# Pairing a minibinder with a strand of a Kineosporia acyl-CoA thioesterase

A glutamine sits midway along an accessible strand of the acyl-CoA thioesterase from Kineosporia, offering hydrogen bonds through both its backbone and its side chain. Around it lies the site for our 73-residue minibinder. The structures are predictions, and every effect on binding comes from a model's assessment of the interface, with nothing measured.

The target: MRDDGRVPRHRELVPLRWSDSDVYGHVNNVIILRLLEEARVAALREDFLEETPSADGTALLVARQEIEYLAPLISRPEPVAIDLWVTRIGASDFELGYEVLDESQGLIYARAETTLFTFDRKAQAPRRLREKERRMLNDLAGEPIRWRRRREKTVAS

The starting binder: RLINLDPAVVALDVLGPPDVVRVTSEFDPRNARKGELTYYVRIELRSGQEYDVTVLVDIDRGEIISVEVRPVQ

A model of the two together, with the target as the first chain:
């Protein structure tokens, strides 16, 4: 099949816990949001979120989040894949796109978008993205999310 | 211990609906106060019913101050 419009994406493999699912084996929708956070932290740790206290006190805060749930995720021993990319870069914020998927089955469980902004914890105020941070985000750039549930202005194929 | 500060998670826990198809959350900069954030969460069910949930968060303590749920007409 065509590979049009697909940008190489950063992929995180996120483990599932049996306690993350209900008695029928479905991973709760609230847990999907936690998996996105785990993927985001893993992808951005070295550039924004260091394990030791940051010398500059930088934090990333969520300004906005949107998620659509497309198929039930059934608990399993294997990790779930989360593709993550940058959909927009602003002066002090950026947006990440996500797909939660099973590559072996061609399934997409959820699509999401998160707007994050850089916050200086010492100054207790937002700060602008630095050039190094902007370059890293540009390396992860990709196409906007194609929401299944937003049909108002879809581009004709 | 880190407290979960995801307002969408808080809203879903309080509301508890089984057939959620979409969630959005965002903080309202017009209502921002020092050390506190107000988030508006919209939850959409498969039936088409929607809920607005207002979540007030204490950033310094990592705590939820209040949660208010309203159905959308």
């Amino acid at each position: 099949m065509r590979d049009d419009g697909r940008v190489p994406r950063h992929r995180e493999l996120v483990p599932l816990r049996w306690s993350d699912s209900d008695v029928y084996g479905h991973v709760n929708n609230v847990i999907i949001l936690r998996l996105l956070e785990e993927a985001r932290v893993a992808a951005l740790r070295e550039d924004f979120l260091e394990e030791t206290p940051s010398a500059d006190g930088t934090a990333l805060l969520v300004a906005r989040q949107e998620i659509e749930y497309l198929a039930p995720l059934i608990s399993r021993p294997e990790p779930v894949a989360i593709d993550l990319w940058v959909t927009r870069i602003g002066a002090s914020d950026f947006e990440l796109g996500y797909e939660v998927l099973d590559e072996s089955q061609g399934l997409i469980y959820a699509r999401a978008e998160t707007t994050l902004f850089t916050f200086d914890r010492k100054a207790q105020a937002p700060r602008r993205l630095r050039e190094k941070e902007r370059r890293m985000l540009n390396d992860l750039a990709g196409e906007p999310i194609r929401w299944r549930r937003r049909r108002e202005k879809t581009v004709a194929s | 211990r880190l407290i979960n500060l995801d307002p969408a998670v808080v809203a879903l826990d309080v509301l508890g609906p089984p057939d959620v198809v979409r969630v959005t959350s965002e903080f309202d900069p017009r209502n921002a106060r020092k050390g506190e954030l107000t988030y508006y969460v919209r939850i959409e069910l498969r039936s088409g019913q929607e809920y607005d949930v207002t979540v007030l968060v204490d950033i310094d303590r990592g705590e939820i101050i209040s949660v208010e749920v309203r159905p959308v007409q």

That glutamine is Q65. The binder's first strand runs alongside it, with V21, V23, S25 and F27 making backbone hydrogen bonds to the target's Y69, I67, Q65 and A63. The binder's first helix rests on the target's V30 and L33. Each mutant is compared with the working design, the best one so far.

## The first strand and the helix beside it

What do P18D and V21I do together? The pair is computed to be favorable, and both are kept. Binder position 18, in a loop, has no lasting target contact before or after. On the first strand, I21 pairs with the target's Y69 and leans on its R149, just as valine does. These unchanged contacts explain neither the gain nor which mutation supplies it.

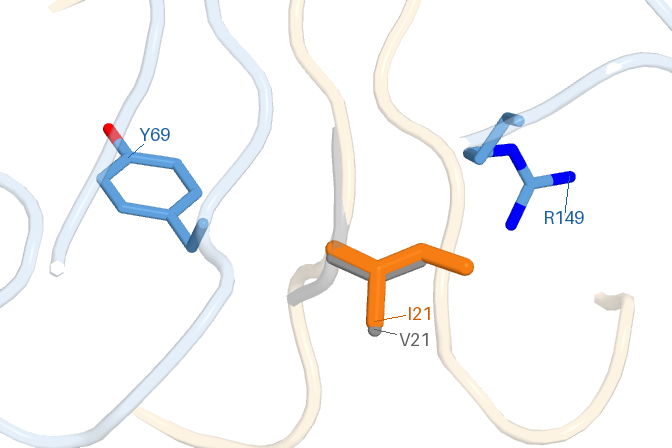
V21I near the target's Y69 and R149, with the old side chain gray, the new one orange and target residues blue. Dashes in these pictures mark polar contacts in a single prediction; the text counts only contacts that most of the models share.

How does A8I fare in the binder's first helix? It is computed to be favorable and joins the working design. Alanine only grazes the target's L33 and Q65, whereas isoleucine nestles against both, probably burying more nonpolar surface. The binder also shifts: its R22 gains a salt bridge to the target's E68, while its V9 and V23 lose packing against R34 and I67.

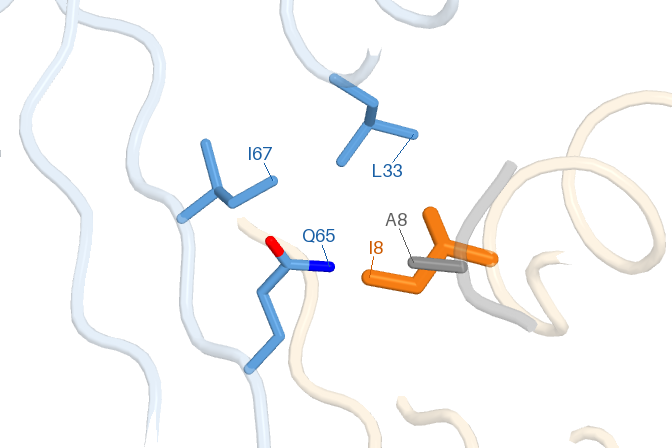
A8I with the target's L33, Q65 and I67.

What about V20P with S25T? This mutant is computed to be strongly unfavorable. In the loop before the binder's first strand, V20 rests on the target's Y69, but proline merely brushes Y69 and N29. T25 keeps the backbone bond to the target's Q65 and adds side-chain contact, and the binder moves. Weaker loop packing may contribute, though the two mutations cannot be separated.

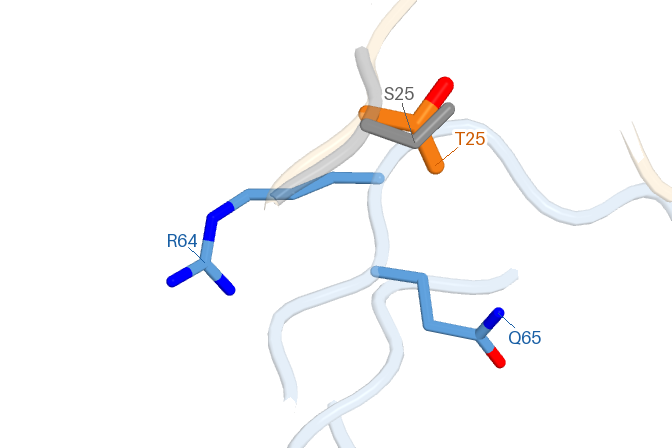
S25T beside the target's R64 and Q65.

What happens with two aromatics, R22F and R30Y? Together they are computed to be unfavorable. On the binder's strand, F22 trades salt bridges with the target's E66 and E68 for packing against those residues, I67 and R149. In a binder loop, Y30 reaches the target's F117 and P126, which arginine does not steadily touch. The shifted binder gains further packing, yet apparently too little to offset losing a positive charge beside two glutamates.

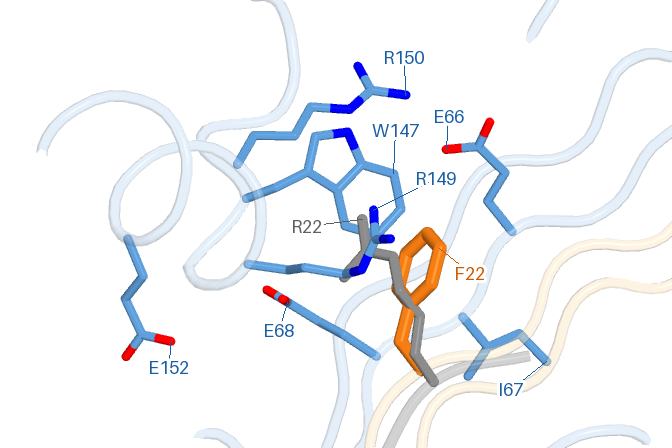
R22F among the target's E66, I67, E68 and R149.

## The periphery and the paired strands

Does E50R, on the binder's third strand, change anything? The charge reversal is computed to be unfavorable. Neither side chain holds a target contact, so there is no direct explanation. Longer-range repulsion from the target's arginine-rich tail is one possibility.

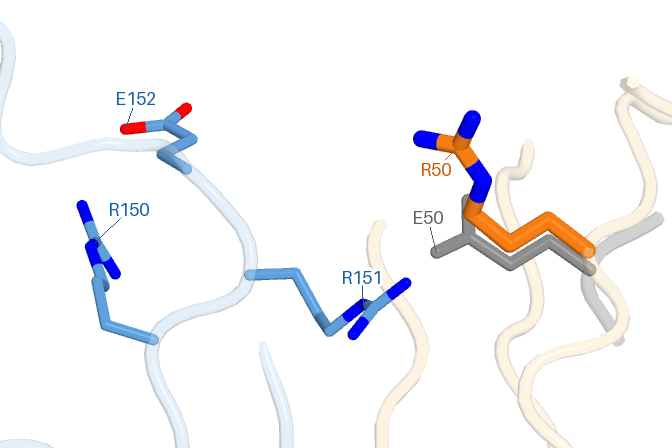
E50R and the target's R150, R151 and E152.

What comes of I3R with I21V? The computed effect is favorable, and both carry forward, returning position 21 to valine. Near the binder's N terminus, R3 just reaches the target's E37, where isoleucine makes no steady contact. V21 keeps the backbone bond to the target's Y69. The binder's R22 gains a hydrogen bond to the backbone of R149, although its R42 nears the like-charged R151. Arginine plausibly suits the acidic E37, but its share of the gain is unknown.

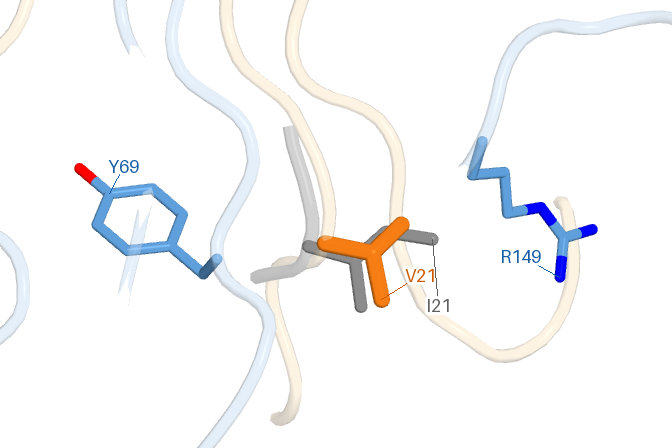
I21V near the target's Y69 and R149.

How do T24L and D60N compare with the working design? They are computed to be unfavorable. On the binder's strand, leucine extends threonine's contact with the target's E66 to R64, while loop position 60 stays clear of the target. The binder's R22 loses its bond to R149, though its R42 also moves away from R151. A greasy side chain may be a poor match for the charged R64 and E66.

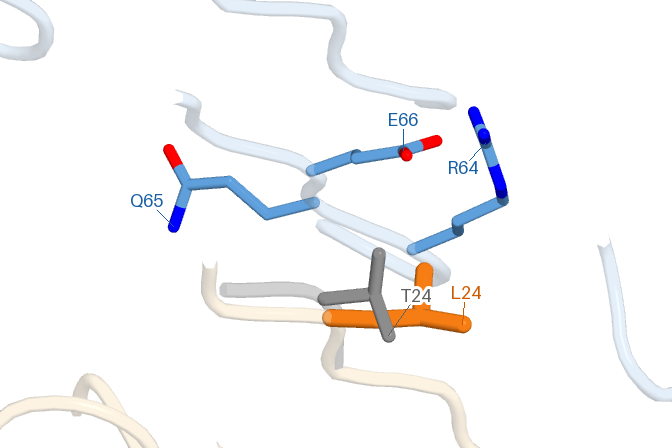
T24L over the target's R64, Q65 and E66.

And S25A with D60N? Here the computed effect is heavily unfavorable. A25 preserves the backbone bond to the target's Q65, and N60 now skims its Q124. The binder's V23 gains packing on I67, but its F27 leaves V62 and its R46 approaches the like-charged R149. These modest changes hardly account for so large a drop. D60N is common to this mutant and the previous one, but is never tested alone.

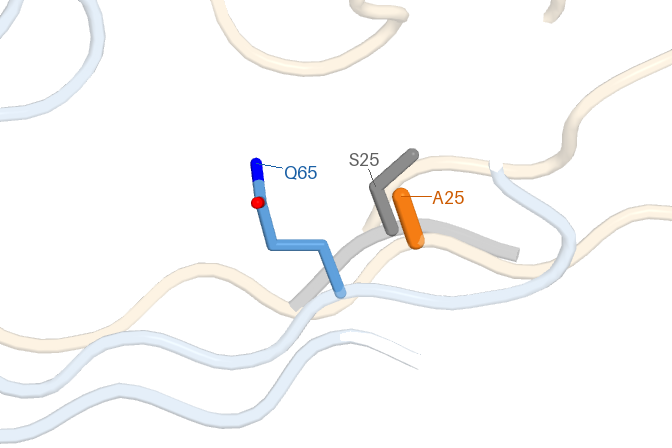
S25A opposite the target's Q65.

What follows from I8T and E26S? The combination is computed to be unfavorable. In the binder's helix, T8 still touches the target's L33 but replaces packing on Q65 with a hydrogen bond. On the strand, S26 settles against the target's R64, which glutamate only grazes. The binder's R3 gains contact with E37, while its F27 loses V62. The new polar bond may not repay the lost nonpolar bulk, consistent with isoleucine beating alanine, though E26S clouds the comparison.

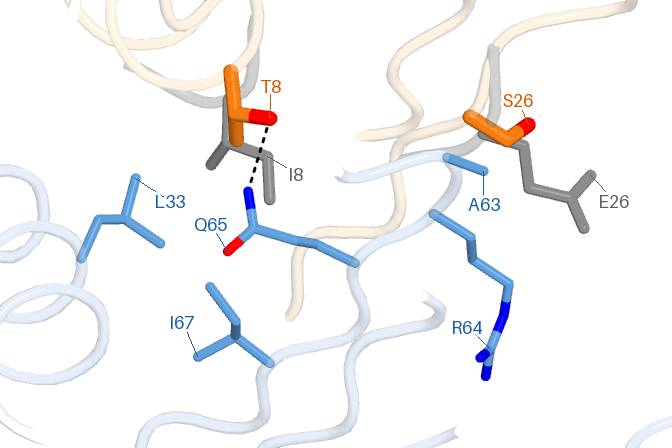
I8T and E26S with the target's L33, A63, R64, Q65 and I67.

## The N-terminal loop and the length of the strand

What does N4P do alone? It is computed to be unfavorable. Neither residue steadily touches the target from this binder loop, and the binder's R42 simply moves away from the target's R151. The contacts leave the result unexplained.

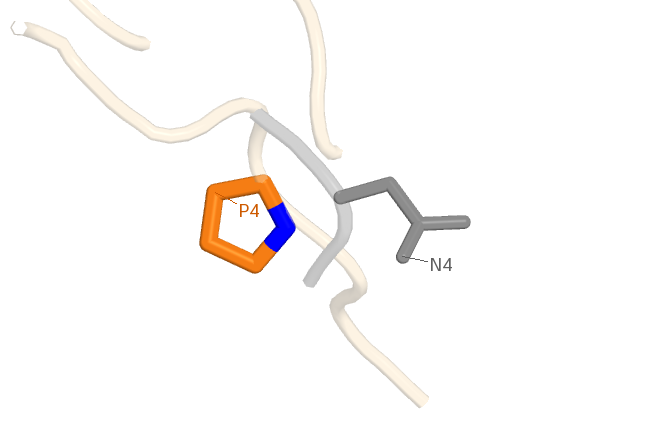
N4P, with the old binder laid onto the new pose and no target residue near enough to draw.

What if N4P comes with T24L? This too is computed to be unfavorable. P4 remains out of contact, and L24 again spans the target's R64 and E66. The binder's P29 gains packing on F117, but its R22 loses the bond to R149. Both mutants carrying T24L lose that bond, which suggests that leucine disturbs it.

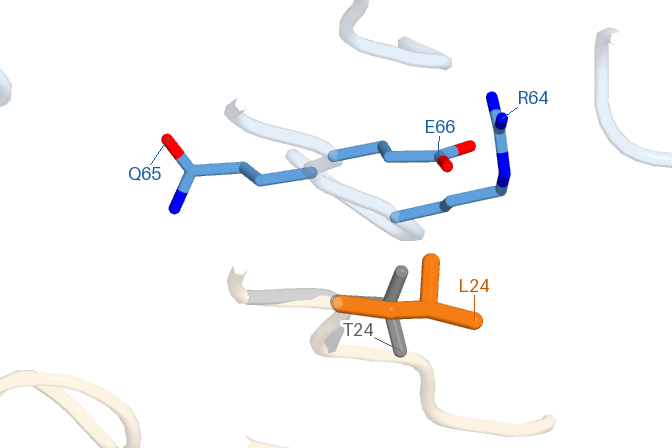
T24L alongside the target's R64, Q65 and E66.

How does the strand respond to R22D and V23I? The pair is computed to be severely unfavorable, and the binder can no longer be placed reliably. In the working design, R22 bonds to the target's E66 and R149, and V23 pairs with its I67. Aspartate would face E66 with a like charge, a plausible cause, although the bulkier I23 could contribute.

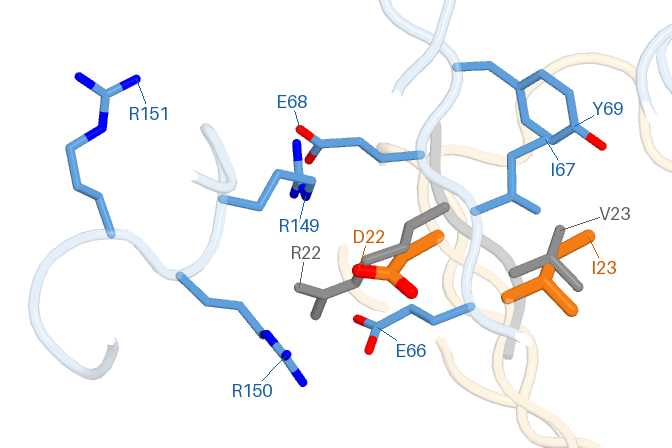
R22D and V23I near the target's E66, I67, E68, Y69 and R149.

What of S25D, F27Y and E44I together? The computed result is sharply unfavorable, again with no trustworthy binding arrangement. The mutations alter binder residues that pair with the target's Q65, cover its V62, A63 and F117, and, from the second strand, form a salt bridge to its R149. Added polarity along the paired strand or the loss of that bridge could be responsible.

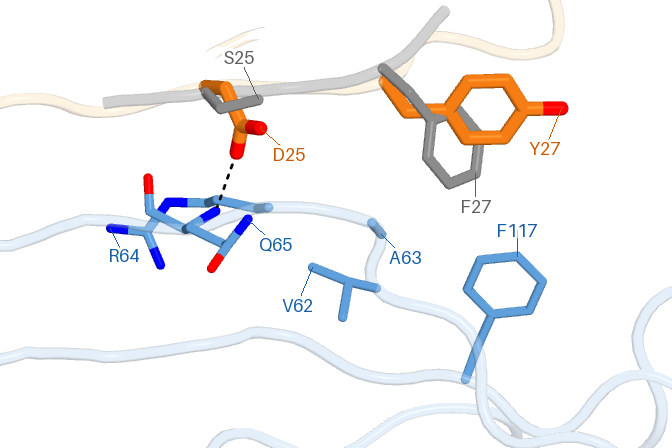
F27Y and S25D with the target's V62, A63, R64, Q65 and F117.

## Around the target's L61 and A63

What do N4P, F27G and G62N do as a set? They are computed to be favorable, and all three enter the working design. Glycine gives up the phenyl ring's packing on the target's V62, A63 and F117, and the binder repositions. Its P4 now meets L61, its P29 lies on L61 and A63, and its V23 packs against I67, though its R22 loses the bond to R149. N62, on the binder's fourth strand, makes no steady contact. Removing the ring may let the prolines approach, but no single mutation can be credited.

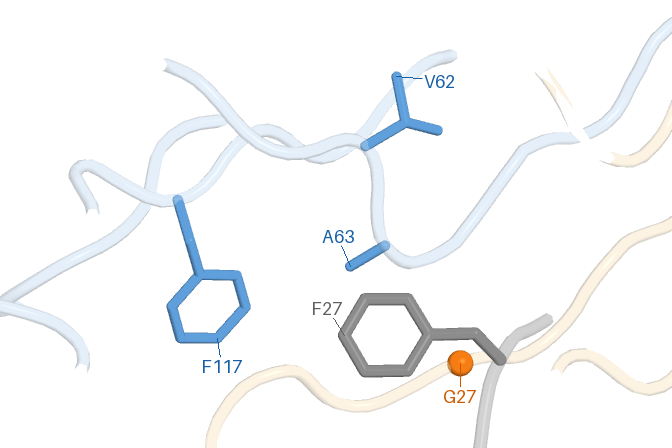
F27G facing the target's V62, A63 and F117.

How does S25A fare in this setting? On its own it is computed to be favorable, and it is retained. The backbone bond to the target's Q65 persists, while the binder's E26 and Y39 lose packing on R64 and A63, so contacts do not explain the gain. The earlier failure with this mutation may reflect D60N or the different pose.

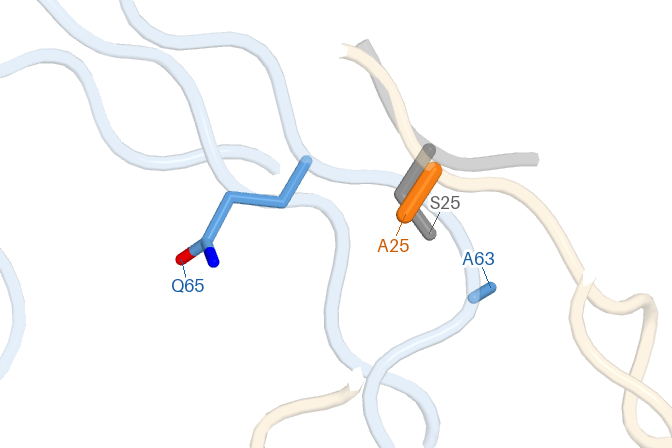
S25A beside the target's A63 and Q65.

What does G27L do? Leucine is computed to be unfavorable. It keeps the backbone bond that glycine now makes to the target's A63 and adds packing on A63 and F117. However, the binder's P29 loses L61 and A63, and its R3 loses V41. Bulk here seems to displace more useful contacts than it supplies.

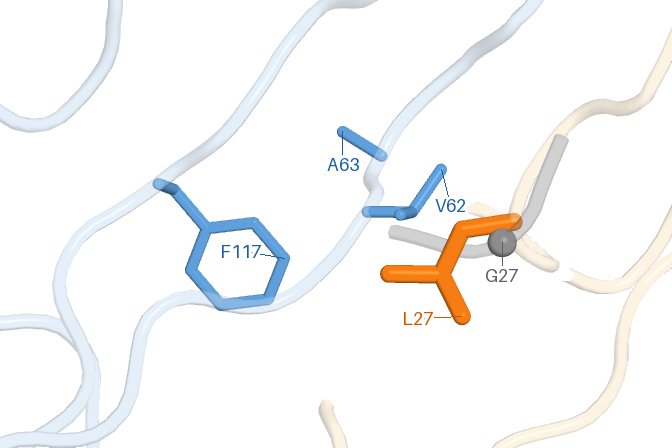
G27L against the target's V62, A63 and F117.

## What the target wants

The best design overall carries I3R, N4P, A8I, P18D, S25A, F27G and G62N. It is computed to be far more favorable than the start, with a confidently predicted interface.

Its sequence: RLRPLDPIVVALDVLGPDDVVRVTAEGDPRNARKGELTYYVRIELRSGQEYDVTVLVDIDRNEIISVEVRPVQ

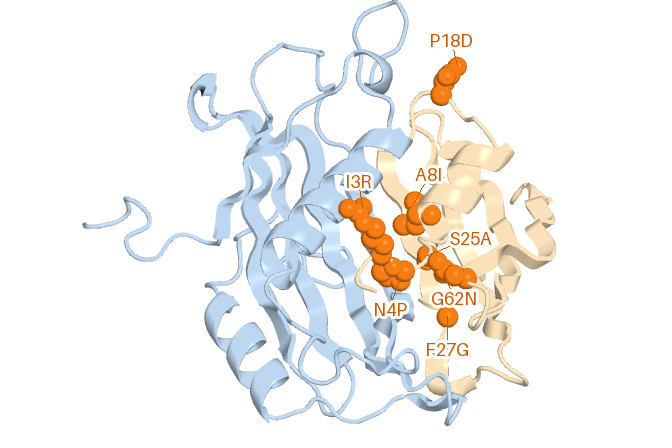
The whole final complex, with the target pale blue, the binder pale orange and side chains that differ from the start as orange spheres.

The predictions favor a binder strand paired through positions 21, 23, 25 and 27 with the target's Y69, I67, Q65 and A63. In the final pose, alanine suits position 25 and glycine suits 27, apparently leaving room for the binder's P29 on the target's L61, A63, F117 and F119.

Around that strand, they favor nonpolar side chains, with the binder's I8 on the target's L33 and Q65, and its L2 and P4 on the patch around L60. Charges are complementary: the binder's R22 meets the target's E66, its R3 meets E37 and E38, and its D13 meets R34.

The predictions discourage arginine at binder position 50 and leucine in place of G27. Less certainly, since these mutations come with others, they argue against replacing R22, leucine at 24 and asparagine at 60. Extra contact alone is a poor guide, and a mutation disfavored in one pose can deserve another test once the binder has moved.